The target is an ArsR family transcriptional regulator from Bacillota, possibly a single domain of it.

Target sequence: MWRNIGGVSVKKTLAITKALADENRLRIIMMVKDREACVCQIVEVIGNAPSTVSKHLSILKAAGLLDSYKQGRWIYYHRPARPSTAVEMALNFVFDSLKDSEVIAQDRLVGKVVCEQDPEELTKWQRER

Starting nanobody (VHH), numbered sequentially along the chain shown: QVQLQESGGGLVQPGGSLRLSCAASGRTSSIIVLSWFRQAPGKEREFVAVASWRSDRAFYADSVQGRFTVSRDDAKNTVYLQMNSLKPEDTAVYYCAINPPGSPSGGRYYWGQGTQVTVSA

Here is the predicted structure of the unmutated complex.
Amino acid sequence: MWRNIGGVSVKKTLAITKALADENRLRIIMMVKDREACVCQIVEVIGNAPSTVSKHLSILKAAGLLDSYKQGRWIYYHRPARPSTAVEMALNFVFDSLKDSEVIAQDRLVGKVVCEQDPEELTKWQRER
Amino acid sequence: QVQLQESGGGLVQPGGSLRLSCAASGRTSSIIVLSWFRQAPGKEREFVAVASWRSDRAFYADSVQGRFTVSRDDAKNTVYLQMNSLKPEDTAVYYCAINPPGSPSGGRYYWGQGTQVTVSA
Repeated sequence: MWRNIGGVSVKKTLAITKALADENRLRIIMMVKDREACVCQIVEVIGNAPSTVSKHLSILKAAGLLDSYKQGRWIYYHRPARPSTAVEMALNFVFDSLKDSEVIAQDRLVGKVVCEQDPEELTKWQRER
Repeated sequence: QVQLQESGGGLVQPGGSLRLSCAASGRTSSIIVLSWFRQAPGKEREFVAVASWRSDRAFYADSVQGRFTVSRDDAKNTVYLQMNSLKPEDTAVYYCAINPPGSPSGGRYYWGQGTQVTVSA
């Protein structure tokens, strides 16, 4: 029987795999694994243009691979608190697959500088470019 | 657009110190984060340190934590890597690098030319 029962479907699985099929989206997943981050912080770590980062975040959020909340004027992205079984399995695959990646280690250290900086100051410096 | 030039490398005995310089020119206002890397013969480049161009925040790889310190001279657009208690394992070509934001394919580091550090008895 190939019926969609319980909300799991080929379409939902395809959305997850398509969302994972990008180097920078994988880097974003790893960046928000253990911390939350706003667009300006992700821009500085990943290096994409702000509009490109926003598109990546929209794709990841639509697939359930991350979530967000608003605090003041900032939107913070983080790993989902209650992922579906499929999303949880996908995230665990990414986390395990990339745990020893040099790119991820570099992003983590850059992230310490960037994400520990006051977002208002970071945004100010980005506007001064 | 931004040019990076490392200097200050040399030959030093174990336990010694060196100070590397990374001089930036061109559109230096585009820099927010600057990183140090090193590459030993036959090995991949290794992340050493990251520093803010705009503040005093810096973080270090575990292998150099407590021995290396980053500082900055804003008037000269130069970042320094003070390397103390040097070990033979620190022998490498050292590079400073930036990850310019806004690249469509994601940031790729722009590298300086590198400066050789050799630690041997």

The structures here are computed models, and each reported effect on binding likewise rests on a calculation, not on an experiment.

### Trial 1: I32→L

This variant is predicted to bind worse than the starting design, which stays the current lead. I32, in CDR1, lies against the target's E44, L122, W125, Q126 and R129. L32 keeps only E44 and W125. V33 picks up V110, and the backbone of F47 hydrogen-bonds to E102, but neither seems to compensate. Leucine is as greasy and as large as isoleucine, so the difference is probably one of shape.

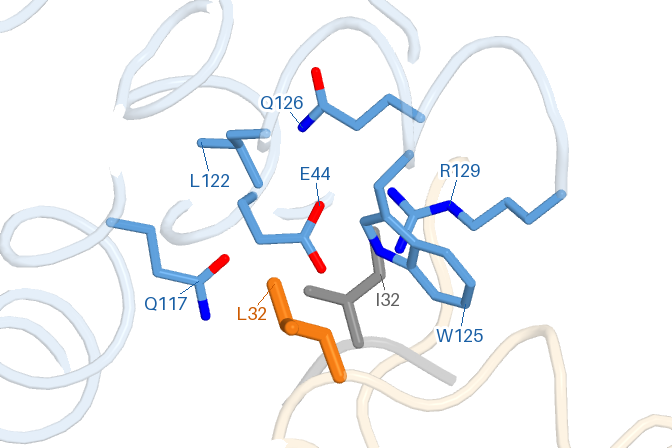
I32→L in close-up, with the old side chain gray, the new one orange and target residues including E44, L122, W125 and R129 blue. Dashes in these pictures mark polar contacts in a single prediction; the description keeps to bonds found in a majority of the models.

### Trial 2: I32→V + R54→S

The pair is predicted to bind far worse, and the current lead doesn't move. V32 still reaches E44, L122 and W125 but loses Q126 and R129. In CDR2, R54 rests on the target's W125 and forms a salt bridge with E128; S54 keeps some contact with W125 only. Serine carries no charge to pair with E128, which likely hurts, though the two changes can't be separated here.

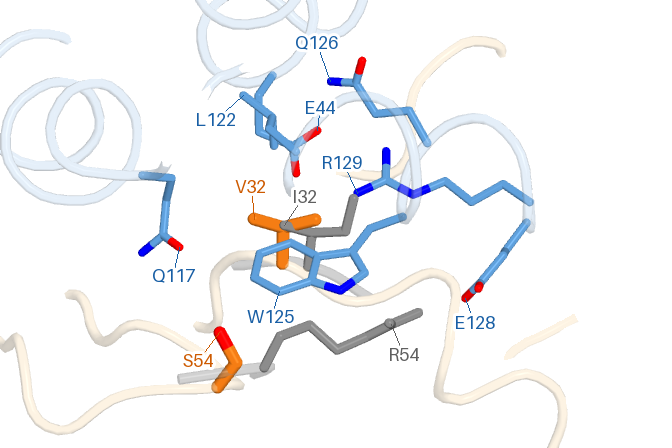
I32→V and R54→S in close-up, with target residues including E44, L122, W125 and E128.

### Trial 3: S35→G + S52→T

Predicted binding is about the same, so nothing is carried forward. S35, in CDR1, has no lasting contact with the target before or after the change. S52, in CDR2, only grazes V113, while T52 sits firmly against it, plausibly thanks to threonine's extra methyl. Around them, V33 gains V110, R57 gains V113 and Y109 gains Q106. Against that, S30 loses its backbone hydrogen bond to R129, F47 loses Q106 and V50 loses V110. Gains and losses may simply cancel.

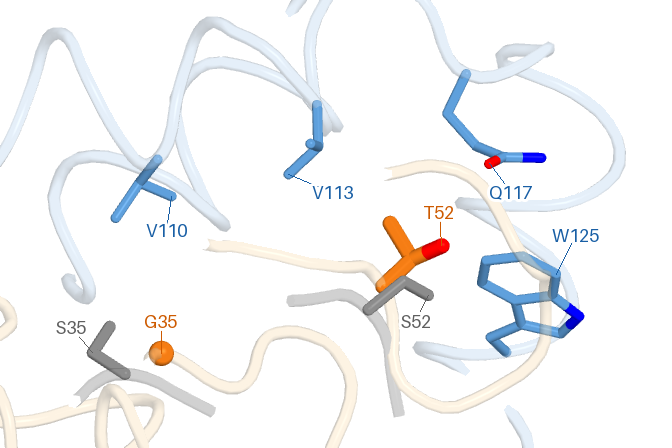
S35→G and S52→T in close-up, with target residues V110, V113, Q117 and W125.

### Trial 4: G107→D

Little changes in predicted binding, and the current lead stays. G107, in CDR3, shares a backbone-to-backbone hydrogen bond with the target's I46, and D107 has no steady contact at all. I32 also loses R129. In return, the side chain of N99 hydrogen-bonds to the backbone of E44, which may offset part of the loss.

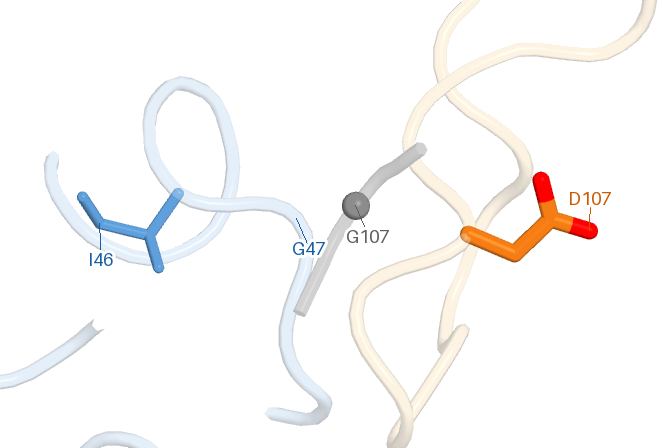
G107→D in close-up, with target residues I46 and G47.

### Trial 5: V50→W

This one is predicted to bind far worse, and it is set aside. V50, in CDR2, nestles against the target's L109, V110 and V113, a greasy patch. For W50 the model settles on no reliable placement, so its contacts can't be read. Tryptophan is greasy too, so size is the likelier problem: it is much bulkier than valine.

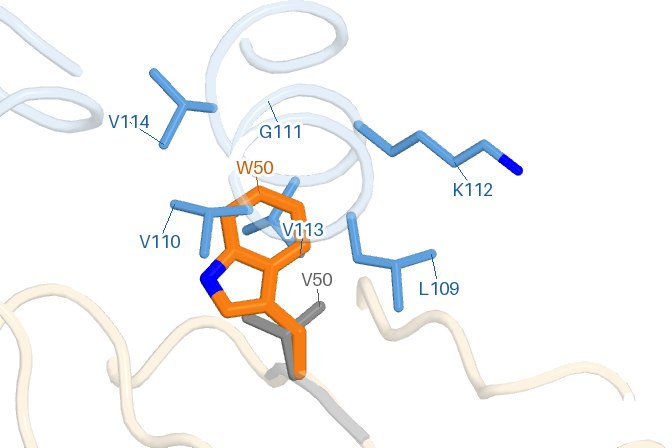
V50→W in close-up, the variant laid onto the earlier design's pose, with target residues including L109, V110 and V113.

### Trial 6: G106→A

With this change, predicted binding is about the same, so the current lead is kept. The binder's G106, in CDR3, makes only slight contact with N24, I46, G47 and N48; A106 grazes N48 alone. Elsewhere, the binder's Y109 gains a hydrogen bond to the target's Q106. A single added methyl is a small change at a spot that contributes little contact, which fits the flat result.

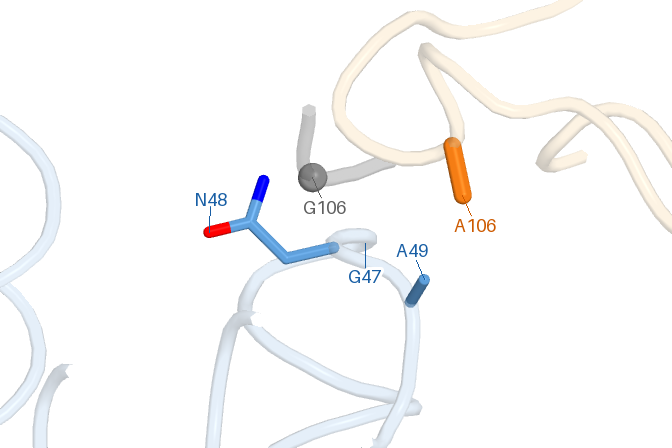
G106→A in close-up, the old binder laid onto the new pose, with target residues G47, N48 and A49.

### Trial 7: I32→V + R54→V

The double change is predicted to bind far worse, leaving the current lead as it was. I32 starts with its broad contact around E44, L122 and W125, and R54 with W125 and the salt bridge to E128. Neither valine is placed reliably in the model, so there are no new contacts to interpret. Valine at 54 cannot pair with E128's charge, a probable part of the cost, but the pair doesn't show how much each change contributes.

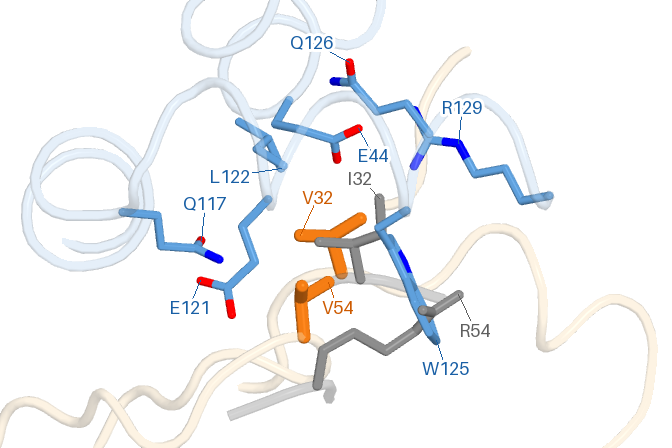
I32→V and R54→V in close-up, with target residues including E44, L122, W125 and R129.

### Trial 8: R54→V + S55→I

Again the prediction is far worse binding, and neither change is kept. R54 gives up the same contacts with W125 and E128, while its CDR2 neighbor S55 only brushes Q117 to begin with. The model places neither new side chain with any certainty. The result fits a need for something other than a small greasy group at 54, but I55 could also be contributing.

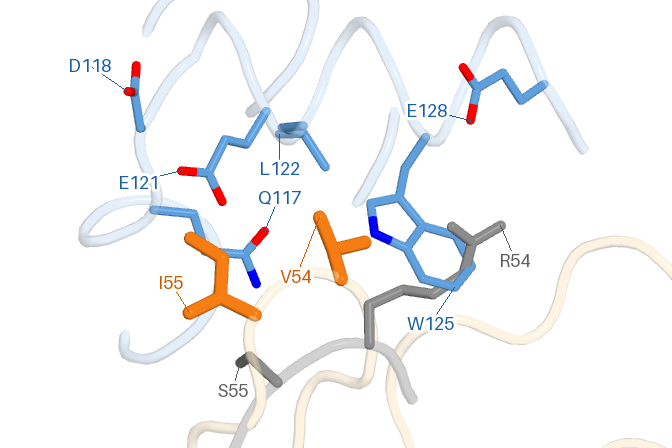
R54→V and S55→I in close-up, with target residues including Q117, L122, W125 and E128.

### Trial 9: S30→G

Here the variant is predicted to bind better, and it becomes the current lead. The listed contact is identical before and after: residue 30, in CDR1, hydrogen-bonds through its backbone to the target's R129. That bond doesn't need serine's side chain, so losing the hydroxyl may cost little, but the contacts don't explain why binding should improve.

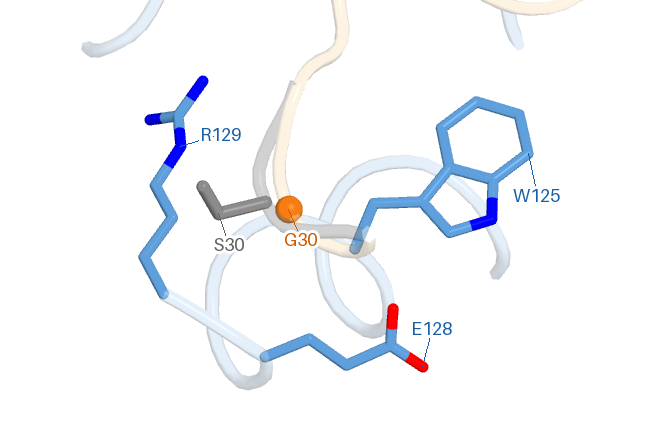
S30→G in close-up, the old binder laid onto the new pose, with target residues W125, E128 and R129.

### Trial 10: I32→V + V33→T

Predicted binding is about the same as that of the current lead, which now carries G30 and remains in place. In this lead I32 touches E44, L122 and W125, and V32 keeps all three. V33, also in CDR1, has only slight contact with E44, V110, V113 and V114, whereas T33 settles against V113. Valine is still greasy, which may be why position 32 tolerates it in this pairing.

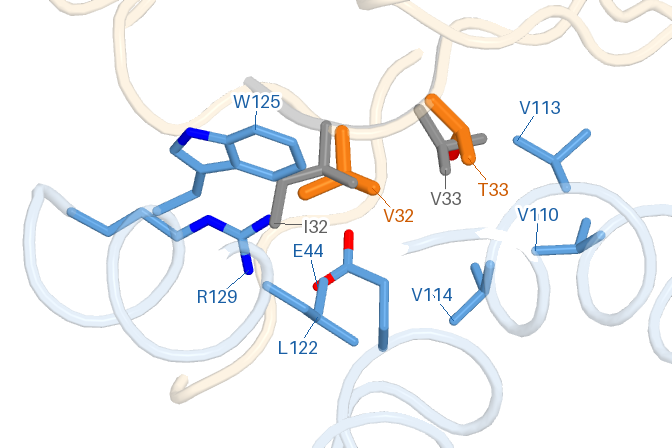
I32→V and V33→T in close-up, with target residues including E44, V113, L122 and W125.

### Trial 11: R54→M

On its own, this change is predicted to bind worse, so R54 stays. In the current lead R54 lies against W125, without a steady salt bridge to E128. M54 touches more of the target: Q117, E121, L122 and W125. More contact evidently isn't enough. Methionine is uncharged, a likely drawback beside the acidic E121 and E128.

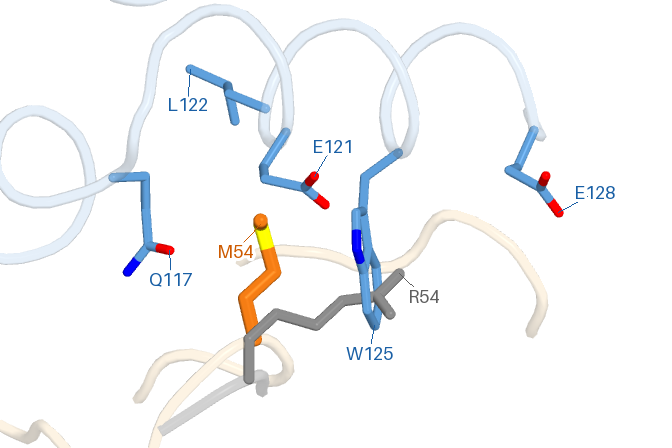
R54→M in close-up, with target residues including E121, L122, W125 and E128.

### Trial 12: S29→N

The prediction barely shifts, and the current lead is unchanged. S29, in CDR1, just grazes the target's E128, and N29 makes fuller contact with it. Asparagine is polar but uncharged, so it adds no charge attraction to E128, which may be why the extra contact brings no clear benefit.

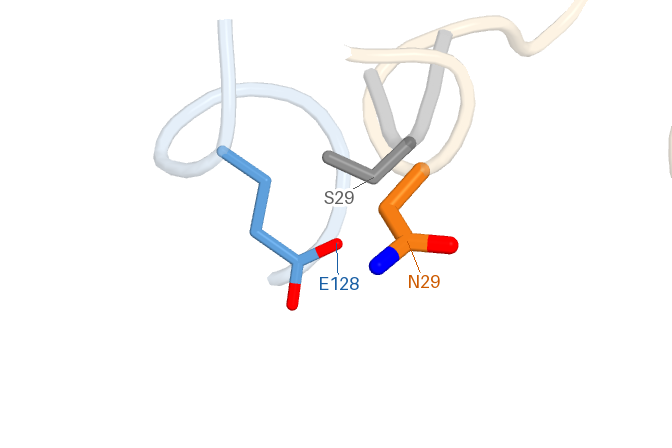
S29→N in close-up, with target residue E128.

### Trial 13: S29→D + R54→H

Together these changes leave predicted binding about the same, and the current lead stands. D29 sits against E128, placing two negative charges close together, which should be unfavorable. H54 keeps R54's contact with W125, perhaps helped by its aromatic ring. S103 also gains a backbone-to-backbone hydrogen bond with G47. These effects may balance, but the pair can't show it.

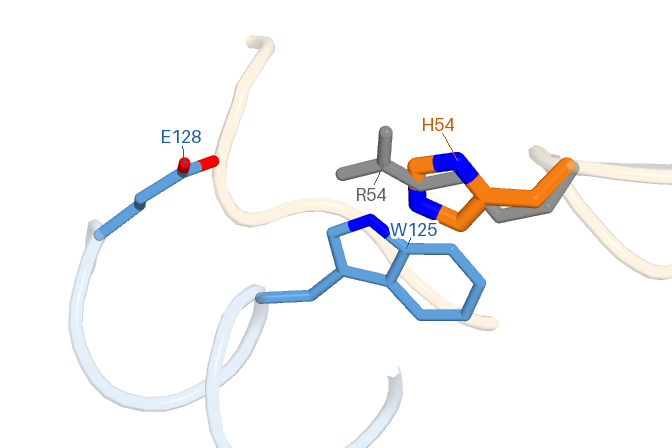
R54→H in close-up, with target residues W125 and E128.

### Trial 14: R57→S + G107→N

This variant is predicted to bind better and becomes the current lead. In CDR2, R57's salt bridge with the target's E116 gives way to a hydrogen bond from S57 to the same residue. In CDR3, G107 only grazes G47, and N107 only grazes R27 and I46. Nearby, R54 regains its salt bridge with E128, F59 reaches E116 and P101 reaches G47. The smaller serine may leave F59 more room beside E116, but the two changes share the credit.

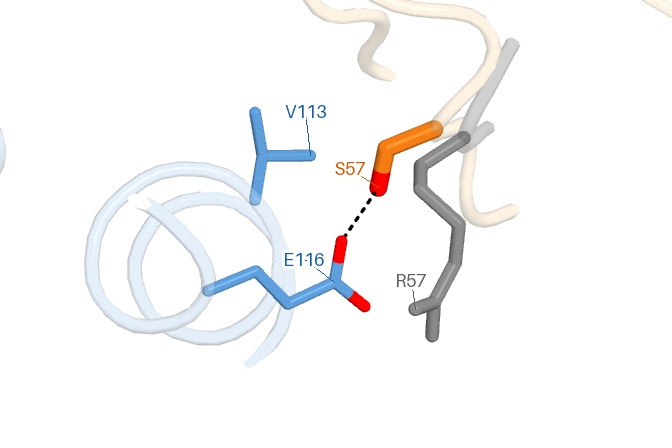
R57→S in close-up, with target residues V113 and E116.

### Trial 15: G30→S + S57→R

Putting both original residues back is predicted to bind worse, so G30 and S57 remain. S30 keeps the backbone hydrogen bond to R129, and R57 recovers its salt bridge with E116. N107 also gains a hydrogen bond to R27. Meanwhile F59 loses E116, and P101 loses E44 and G47. The charge pair may not repay that lost contact, though either reversal could be responsible.

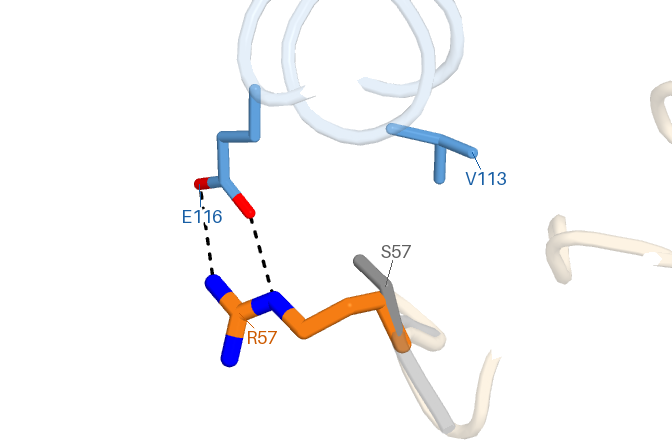
S57→R in close-up, with target residues V113 and E116.

### Trial 16: G30→A

Alanine here gives about the same predicted binding, and G30 is retained. The backbone hydrogen bond to the target's R129 is present either way. A methyl group is small and uncharged, so it probably does little to disturb a contact made by the backbone.

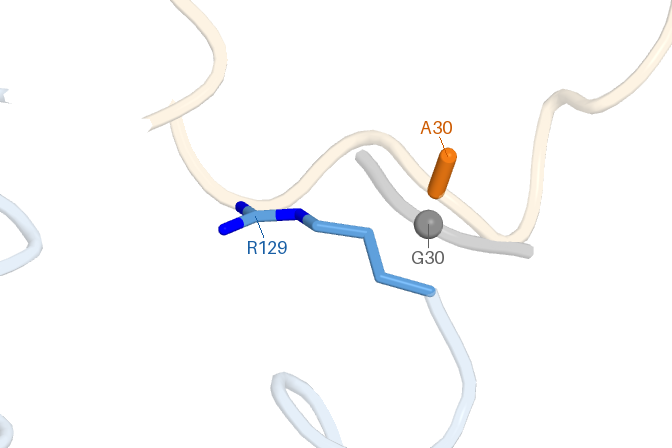
G30→A in close-up, with target residue R129.

### Trial 17: V33→D + S52→D

Two new acids are predicted to bind worse, and neither is carried forward. V33 has slight contact with E44, V110, V113 and V114, and S52 with V113 and Q117. In the variant the whole binder takes a different pose: D33 meets the target's A49 and S51, with hydrogen bonds to S51, while D52 meets A49 and hydrogen-bonds to its backbone and to the target's T52. Negative charge suits neither the greasy valines nor E44, a plausible reason for the original placement being lost.

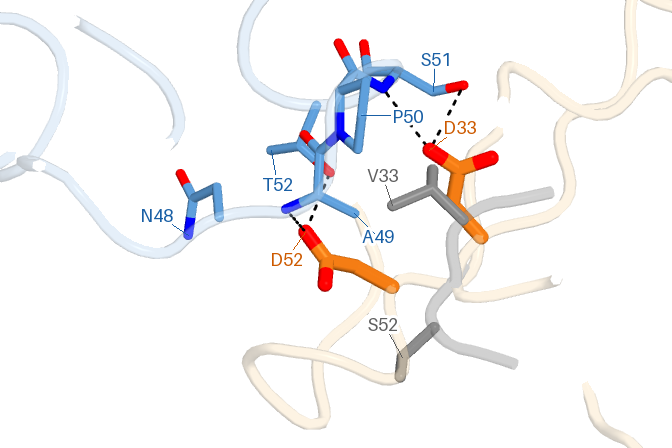
V33→D and S52→D in close-up, the old binder laid onto the new pose, with target residues N48, A49, P50, S51 and T52.

### Trial 18: S29→A + P101→N

The pair is predicted to bind worse, and the current lead is kept. A29 gains contact with E128. P101, in CDR3, lies against V43, E44, G47 and R129, but N101 keeps only R129. N99's side chain gains a hydrogen bond to E44's backbone, and R108 touches G47 but sits near the like-charged R27. I32 loses R129, R54 its salt bridge and F59 its contact with E116. Polar asparagine is probably a poorer match for V43 than proline, though S29→A may matter too.

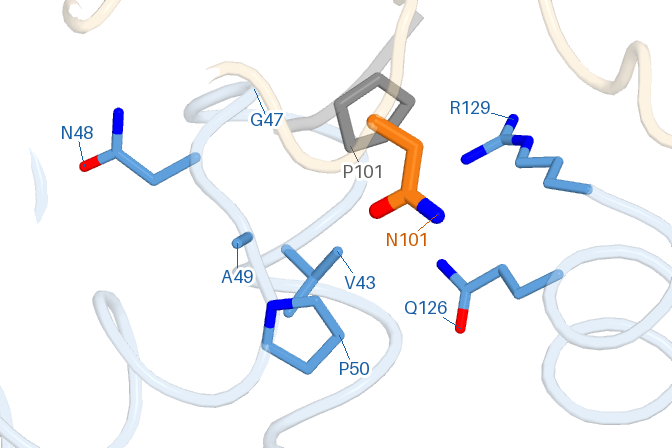
P101→N in close-up, with target residues including V43, G47 and R129.

### The overall best

The best design is the one from trial 14, carrying S30→G, R57→S and G107→N. It is predicted to bind far better than the starting nanobody.

Final sequence: QVQLQESGGGLVQPGGSLRLSCAASGRTSGIIVLSWFRQAPGKEREFVAVASWRSDSAFYADSVQGRFTVSRDDAKNTVYLQMNSLKPEDTAVYYCAINPPGSPSGNRYYWGQGTQVTVSA

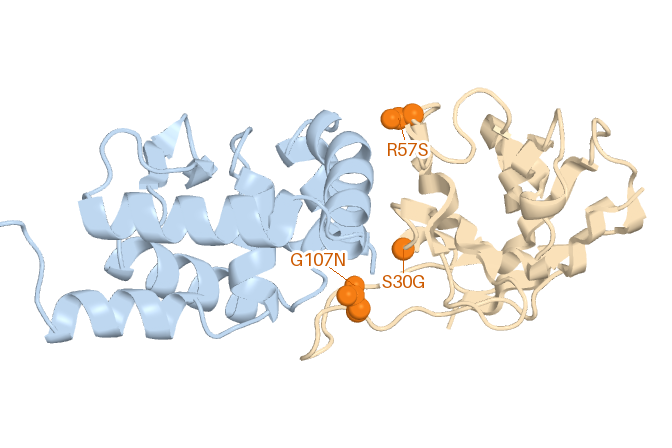
The whole final complex, target pale blue and binder pale orange, with the side chains that differ from the start as orange spheres.

### What this target wants from a binder

The predictions favor a greasy, branched side chain at 32, set against E44, L122 and W125. Isoleucine is the safest choice: leucine does worse, while valine holds up alongside V33→T. At 54 they favor arginine, which can both cover W125 and pair with E128. Histidine may serve, though it was tried only with S29→D. Methionine does worse, and serine and valine appear only in pairs that do far worse.

Position 50 calls for a compact greasy residue against L109, V110 and V113, so avoid tryptophan. Residue 30 works through its backbone, and glycine or alanine suits it. At 57, a small polar serine facing E116 looks better than arginine, but both comparisons include a second change. P101 seems worth keeping for its contact with V43, E44 and G47, with similar doubt.

Positions 106 and 107 in CDR3 tolerate small changes. Be wary of acids at 33 and 52, near E44 and the target's valines, and don't count contacts alone: methionine at 54 gains several and still loses ground.